The target is ribosome-binding factor A from Chloroflexota, a bacterial protein that helps the small ribosomal subunit mature.

Target sequence, possibly one domain of the protein: MARTREISKQRIQEGLHQVLADLLRLELRDERLQFVTITSVALDAALATAEVWVCAPAGKPNLQSKILAALDENSPLLRRELAARVRLRRIPALRFRWDPAPDHAAHMEDLIASLPDAHA

Starting design, a 91-residue minibinder: MSAKLYKLLRIARSIKELIDKGKLGEVELMLGFLYLADQIEAAGYDDPAAVAELRGLFKQLRNGEISYEEGKRRFYAVVMYLIRKLEEMAQ

The site runs along the target's C-terminal helix, from about His104 to Ile112, and takes in the flanking loops and the strand residues Ser40 and Trp53. The binder's first helix rests against target Leu111, Ile112 and Leu115. Its second follows the target helix, and its third reaches target Ser40, Trp53, Asp99 and Ala101.

All structures here are predicted, and every change in binding is computed from them rather than measured. Replacements are made in the binder, and each candidate is built on and compared with the current lead, initially the starting design.

## Candidate 1: E17R/L34E

Binder Glu17, in the first helix, rests on target Leu115, while Leu34, in the second, lies against target Ala101 and His104. The pair of replacements underperforms in silico, and no reliable bound arrangement emerges. Burying a charge at position 34 is a plausible cause, but the charge reversal at 17 may contribute.

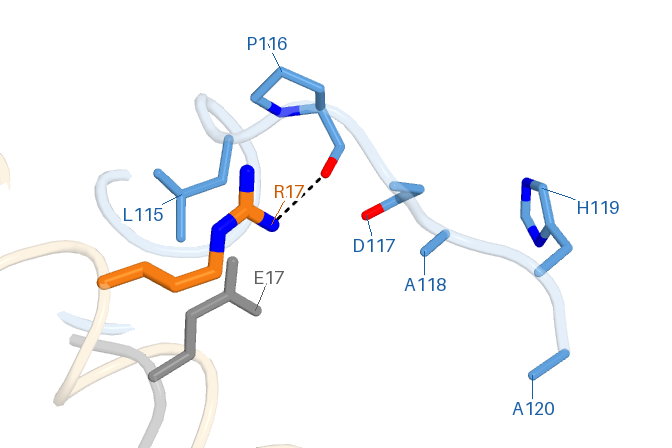
E17R is shown near target Leu115, Pro116 and Asp117, with the old side chain gray, the new one orange and target residues blue. These views use one predicted model apiece and draw its polar contacts as dashes; the text follows the consensus of the predictions, so the two can differ.

## Candidate 2: L31Q

Binder Leu31, in the second helix, sits among target Pro100, His104, His107 and Met108. The calculation favors glutamine, and this candidate becomes the current lead. Gln31 keeps those neighbors and adds hydrogen bonds to target Asp103, His107 and the backbone of Pro100. Its amide probably satisfies polar groups that leucine can only cover. The gain comes despite binder Arg62 losing its salt bridge to target Asp99.

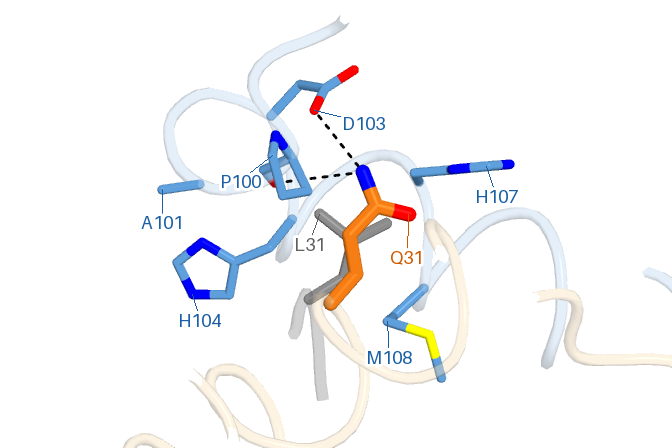
L31Q is shown among target Pro100, Asp103, His104, His107 and Met108.

## Candidate 3: R10W

Arg10, in the binder's first helix, has no lasting contact with the target. Tryptophan performs about equally in silico and is not kept. It reaches target Ile112, but binder Tyr35 loses that same partner, so the candidate may simply trade one contact for another.

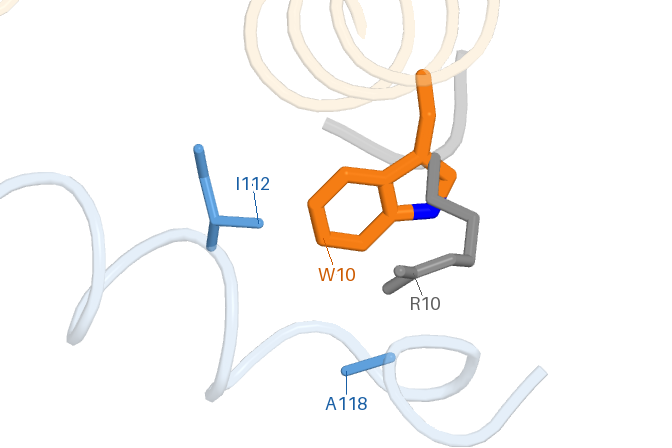
R10W is shown with target Ile112 and Ala118.

## Candidate 4: L34A

Binder Leu34, which covers target Ala101 and His104, is trimmed to a methyl group. The calculation strongly disfavors this, and the binder can no longer be placed with confidence. Because the replacement comes alone, the loss belongs to position 34, where alanine is probably too short to fill the space between the helices.

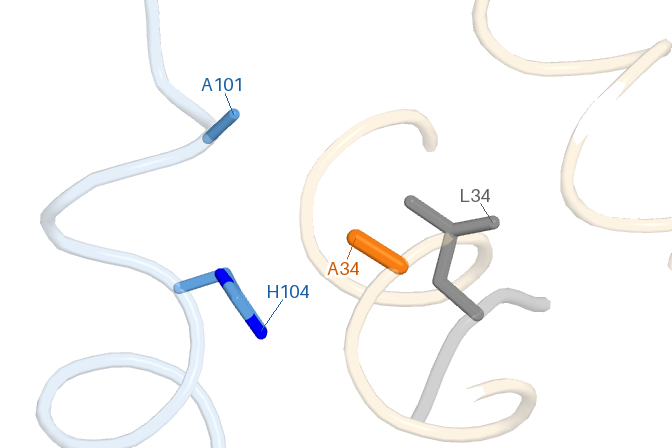
L34A is shown beside target Ala101 and His104.

## Candidate 5: K59E

This replacement reverses the charge of binder Lys59, a third-helix residue without a steady partner on the target. The calculation is essentially indifferent, so lysine stays. Glu59 finds no partner either, suggesting that charge here matters little to the interface.

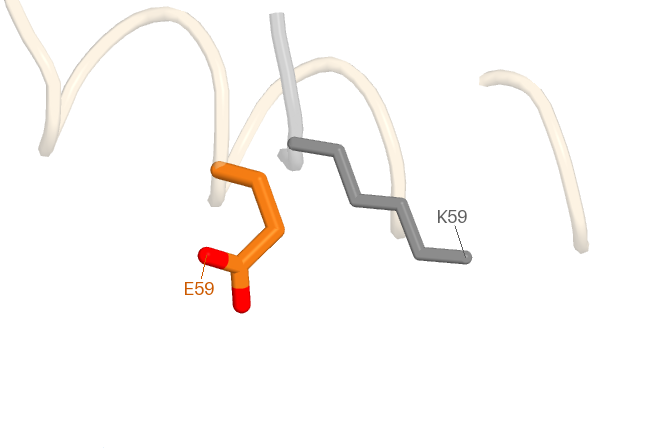
K59E is shown with no target residue close enough to draw.

## Candidate 6: Q31N/R62Y

Binder Gln31 hydrogen-bonds to target Pro100, Asp103 and His107, and Arg62, in the third helix, leans on target Trp53. The candidate underperforms badly in silico and yields no dependable complex. Asparagine keeps the amide but is a carbon shorter, perhaps too short to reach, while tyrosine lacks arginine's charge and flexibility. Either could be responsible.

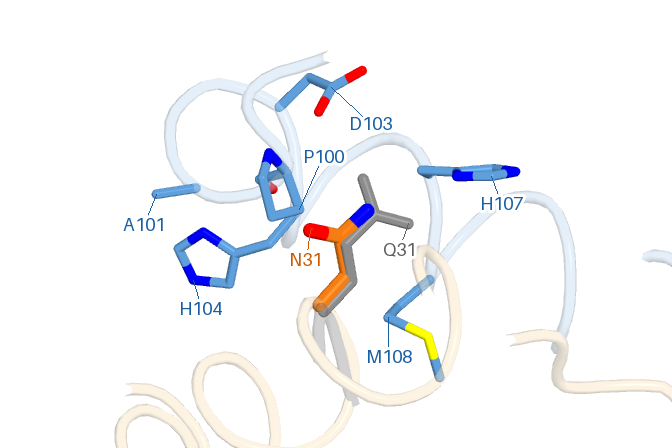
Q31N is laid onto the earlier design's pose, near target Pro100, Asp103, His104 and His107.

## Candidate 7: S14M

Ser14, in the binder's first helix, touches target Ile112. Methionine comes out about level in silico and is not adopted. The longer side chain keeps that contact and extends to target Leu115 and Ala118. These lie near the end of the chain, which may be too mobile to reward extra packing.

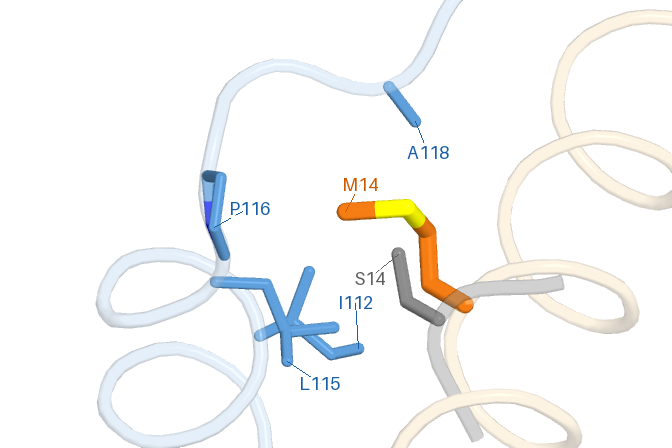
S14M is shown with target Ile112, Leu115, Pro116 and Ala118.

## Candidate 8: L24Y/Y35V

Binder Leu24, in a loop, only grazes target Leu111, whereas Tyr35, in the second helix, spreads over target Ala105, Met108, Glu109 and Ile112. The pair is heavily disfavored by the calculation, leaving the binding geometry uncertain. Valine covers much less surface than tyrosine and suits helices poorly, making it the likelier culprit, although the loop replacement cannot be excluded.

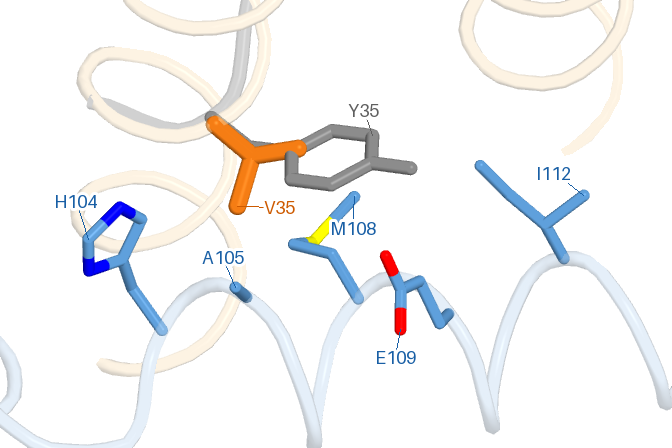
Y35V is overlaid on the earlier design's pose, with target Ala105, Met108, Glu109 and Ile112.

## Candidate 9: V27F/Y45L

Val27, early in the binder's second helix, lightly brushes target Gln64 and Pro100. Binder Tyr45, in a loop, has no consistent target contact. This candidate outperforms the current lead by a wide margin in silico, and both replacements are carried forward.

Phe27 lies against target Trp98, Asp99 and Pro100, while Leu45 stays off the interface. Nearby, binder Glu26 gains a salt bridge to target Arg97, and binder Met30 meets target Trp53. The aromatic ring plausibly fills space that valine leaves open, though this pair cannot separate its effect from that of Leu45.

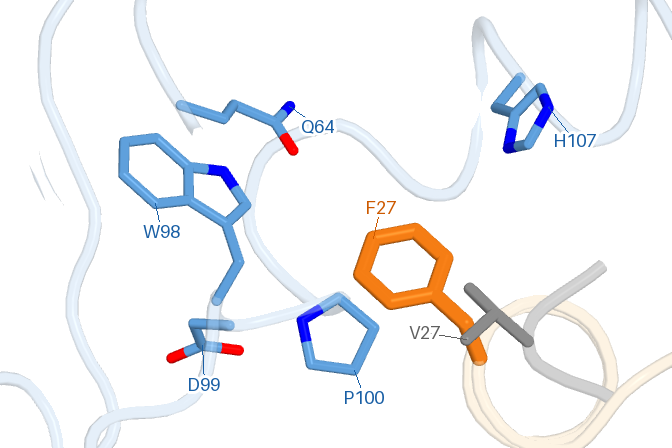
V27F is shown with target Gln64, Trp98, Asp99 and Pro100.

## Candidate 10: E26I/L34Y

In the binder's second helix, Glu26 pairs with target Arg97 and Leu34 sits against target Ala101 and His104. Replacing both is sharply disfavored by the calculation, and no convincing complex results. Isoleucine cannot form the salt bridge, and tyrosine may be too bulky for leucine's place. Their shares of the loss are unknown.

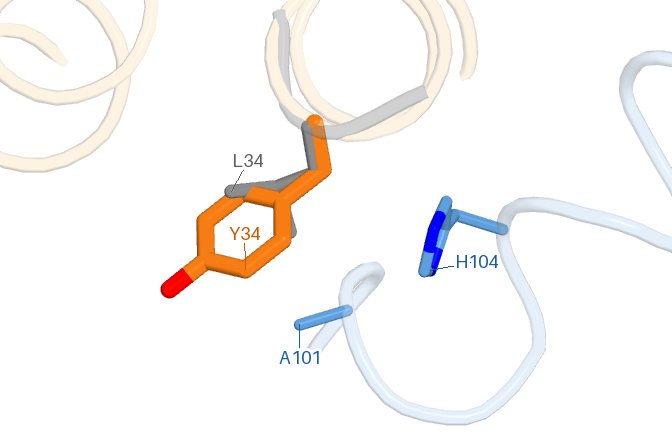
L34Y is shown beside target Ala101 and His104.

## Candidate 11: F27I/V51I

Binder Phe27 covers target Trp98, Asp99 and Pro100, while Val51, in the third helix, has no regular target partner. The candidate underperforms in silico. Ile27 merely skims target Pro100, Ile51 gains no contact, and the neighboring contacts of binder Glu26 and Met30 disappear. This suggests that position 27 needs a ring's reach as well as hydrophobicity, although V51I could also play a part.

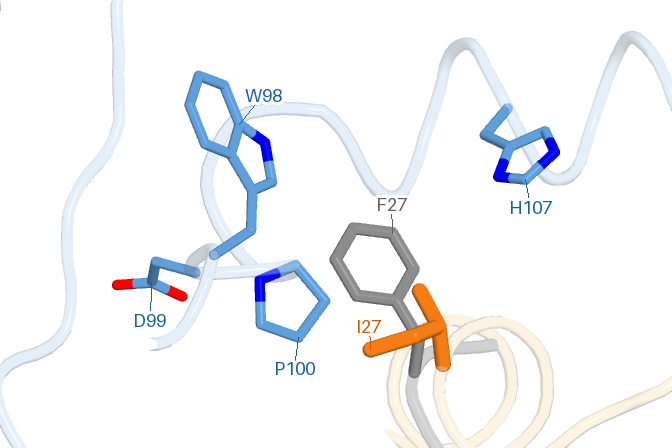
F27I is shown with target Trp98, Asp99, Pro100 and His107.

## Candidate 12: E28R

Binder Glu28, in the second helix, lies along target His107 and Leu111. Reversing its charge makes little difference in silico, and the current lead stands. Arg28 keeps both neighbors and hydrogen-bonds to His107, while binder Tyr35 slips off target Ile112. Packing by the side chain's carbon stem, which both residues offer, may matter more than the charge at its tip.

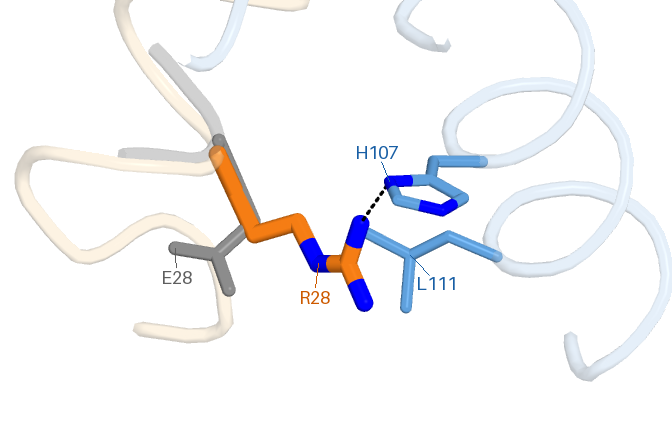
E28R is shown next to target His107 and Leu111.

## Candidate 13: L18T/N63F

Leu18, in the binder's first helix, nestles against target Leu111 and Leu115, and Asn63, in the third, just reaches target Ala42. The calculation disfavors this combination by a large margin. Thr18 retains only Leu111, while Phe63 settles onto Ala42. Binder Arg62 regains its salt bridge to target Asp99 but leaves target Ser40. Thinner hydrophobic packing at 18 may outweigh the gains, or the new ring may disturb the third helix's fit.

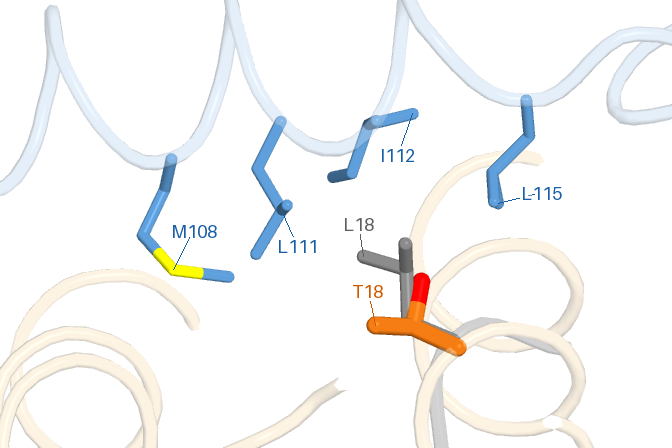
L18T is shown with target Met108, Leu111, Ile112 and Leu115.

## Candidate 14: F58Y/N63S

In the binder's third helix, Phe58 rests on target Pro100 and Ala101, and Asn63 is at the edge of contact with target Ala42. Together the replacements outperform the current lead in silico, and both are kept.

Tyr58 only brushes target Asp99, Pro100 and Ala101, and Ser63 has no stable partner, so their own contacts do not explain the gain. Binder Arg62, however, gains a hydrogen bond to target Ser40 and a salt bridge to Asp99. A small repositioning may be what helps, even though binder Glu26, Met30 and Tyr35 lose target Arg97, Trp53 and Ile112, respectively.

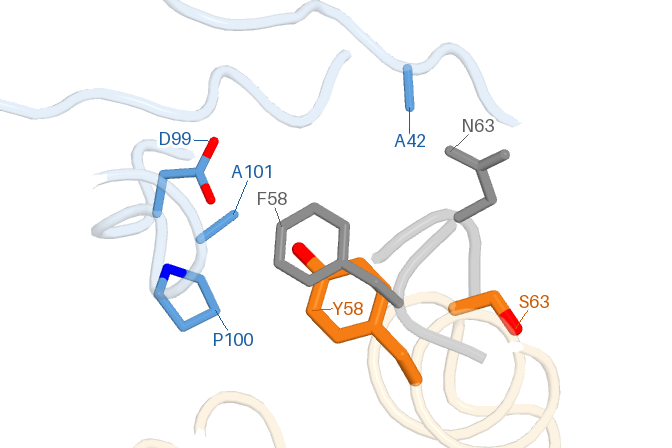
F58Y/N63S is shown with target Ala42, Asp99, Pro100 and Ala101.

## Candidate 15: L24I/R62L

Binder Leu24 is in marginal contact with target Leu111, while binder Arg62 engages target Ser40, Trp53 and Asp99. In silico, the candidate underperforms severely, with no trustworthy placement on the target. Leucine can supply neither arginine's hydrogen bond nor its salt bridge, which seems a likelier cause than the conservative loop replacement.

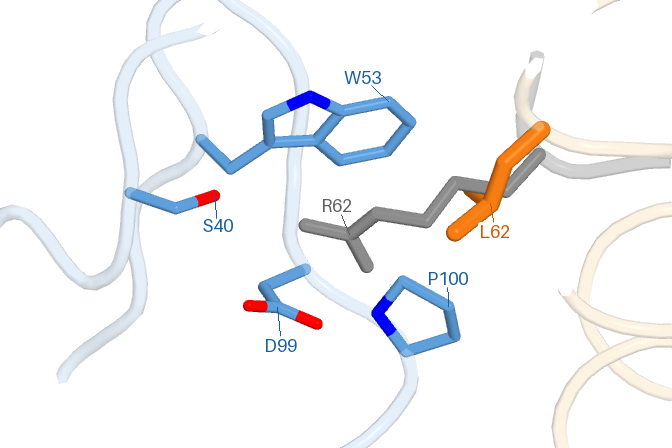
R62L is laid onto the earlier design's pose, with target Ser40, Trp53, Asp99 and Pro100.

## Candidate 16: L34M/Y58F

Binder Leu34 contacts target Ala101 and His104, and binder Tyr58 sits loosely by target Asp99, Pro100 and Ala101. The calculation disfavors the pair. Met34 keeps leucine's partners, Phe58 presses on Pro100, and binder Tyr35 recovers target Ile112, so the contacts offer no clear explanation. Methionine's greater flexibility or the missing tyrosine hydroxyl could be the cost.

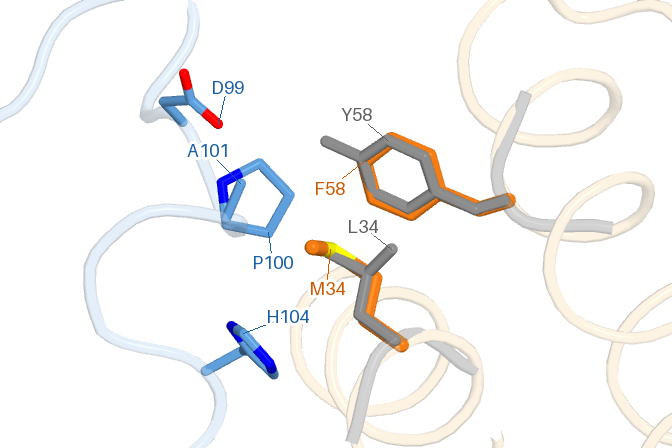
L34M/Y58F is shown with target Asp99, Pro100, Ala101 and His104.

## Candidate 17: L24M/D38Y

Binder Leu24 grazes target Leu111, and Asp38, in the second helix, hydrogen-bonds to target His104. This candidate is strongly disfavored by the calculation, and its bound position is unresolved. Exchanging a compact carboxylate for a large ring probably breaks the hydrogen bond and crowds the histidine, though Met24 may add to the loss.

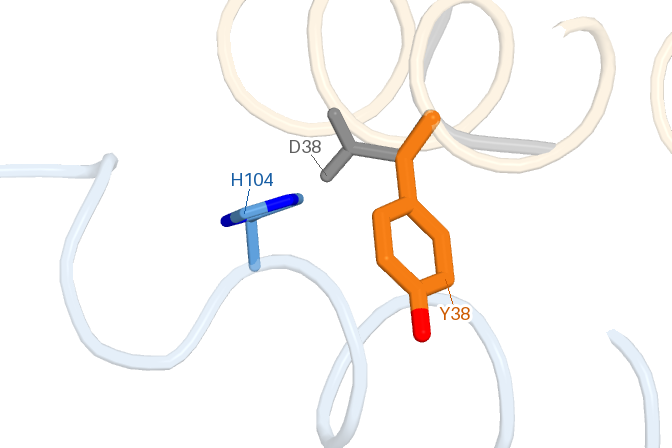
D38Y is overlaid on the earlier design's pose, beside target His104.

## Candidate 18: L18V/Y35I

Binder Leu18 meets target Leu111 and Leu115, while binder Tyr35 covers target Ala105, Met108 and Glu109. The pair greatly underperforms in silico, and no credible binding mode is found. Both new side chains are smaller and branch next to the backbone, so either may weaken packing and strain its helix.

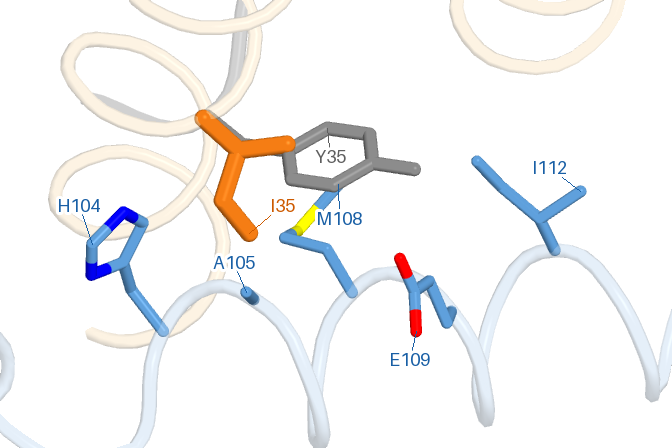
Y35I is laid onto the earlier design's pose, near target Ala105, Met108 and Glu109.

## The overall lead and what the predictions favor

Candidate 14 is the best design overall. It carries V27F/L31Q/Y45L/F58Y/N63S, far outperforms the starting design in silico, and has a confidently predicted interface.

Final sequence: MSAKLYKLLRIARSIKELIDKGKLGEFELMQGFLYLADQIEAAGLDDPAAVAELRGLYKQLRSGEISYEEGKRRFYAVVMYLIRKLEEMAQ

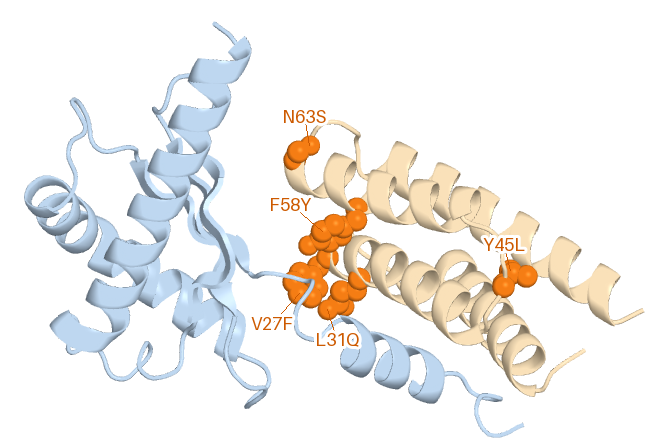
The final complex is shown with the target pale blue, the binder pale orange and side chains that differ from the start as orange spheres.

The predictions favor an interface centered on the binder's second helix, with polar and hydrophobic side chains each matched to their surroundings. The clearest evidence comes from single replacements. Position 31 favors glutamine, which reaches target Asp103, His107 and the Pro100 backbone, and position 34 favors leucine over alanine against target Ala101 and His104. Candidates with glutamate, tyrosine or methionine at 34 also lose ground, each alongside another replacement.

Paired replacements suggest the rest less firmly. The calculation appears to prefer aromatic rings at binder 27, over target Trp98 to Pro100, and at binder 35, over target Ala105, Met108 and Glu109. It also seems to favor binder Leu18 against target Leu111 and Leu115, binder Asp38 beside target His104, and binder Arg62 spanning target Ser40, Trp53 and Asp99. Binder Tyr58 and Ser63 are supported as a pair.

For predicted binding, the changes to avoid are smaller branched residues at binder positions 18, 27 and 35, a different size or charge at 34, and shortening or removing the polar groups at 31, 38 and 62. Extra peripheral contacts from 10 or 14, and charge reversals at 28 or 59, bring no clear computed benefit.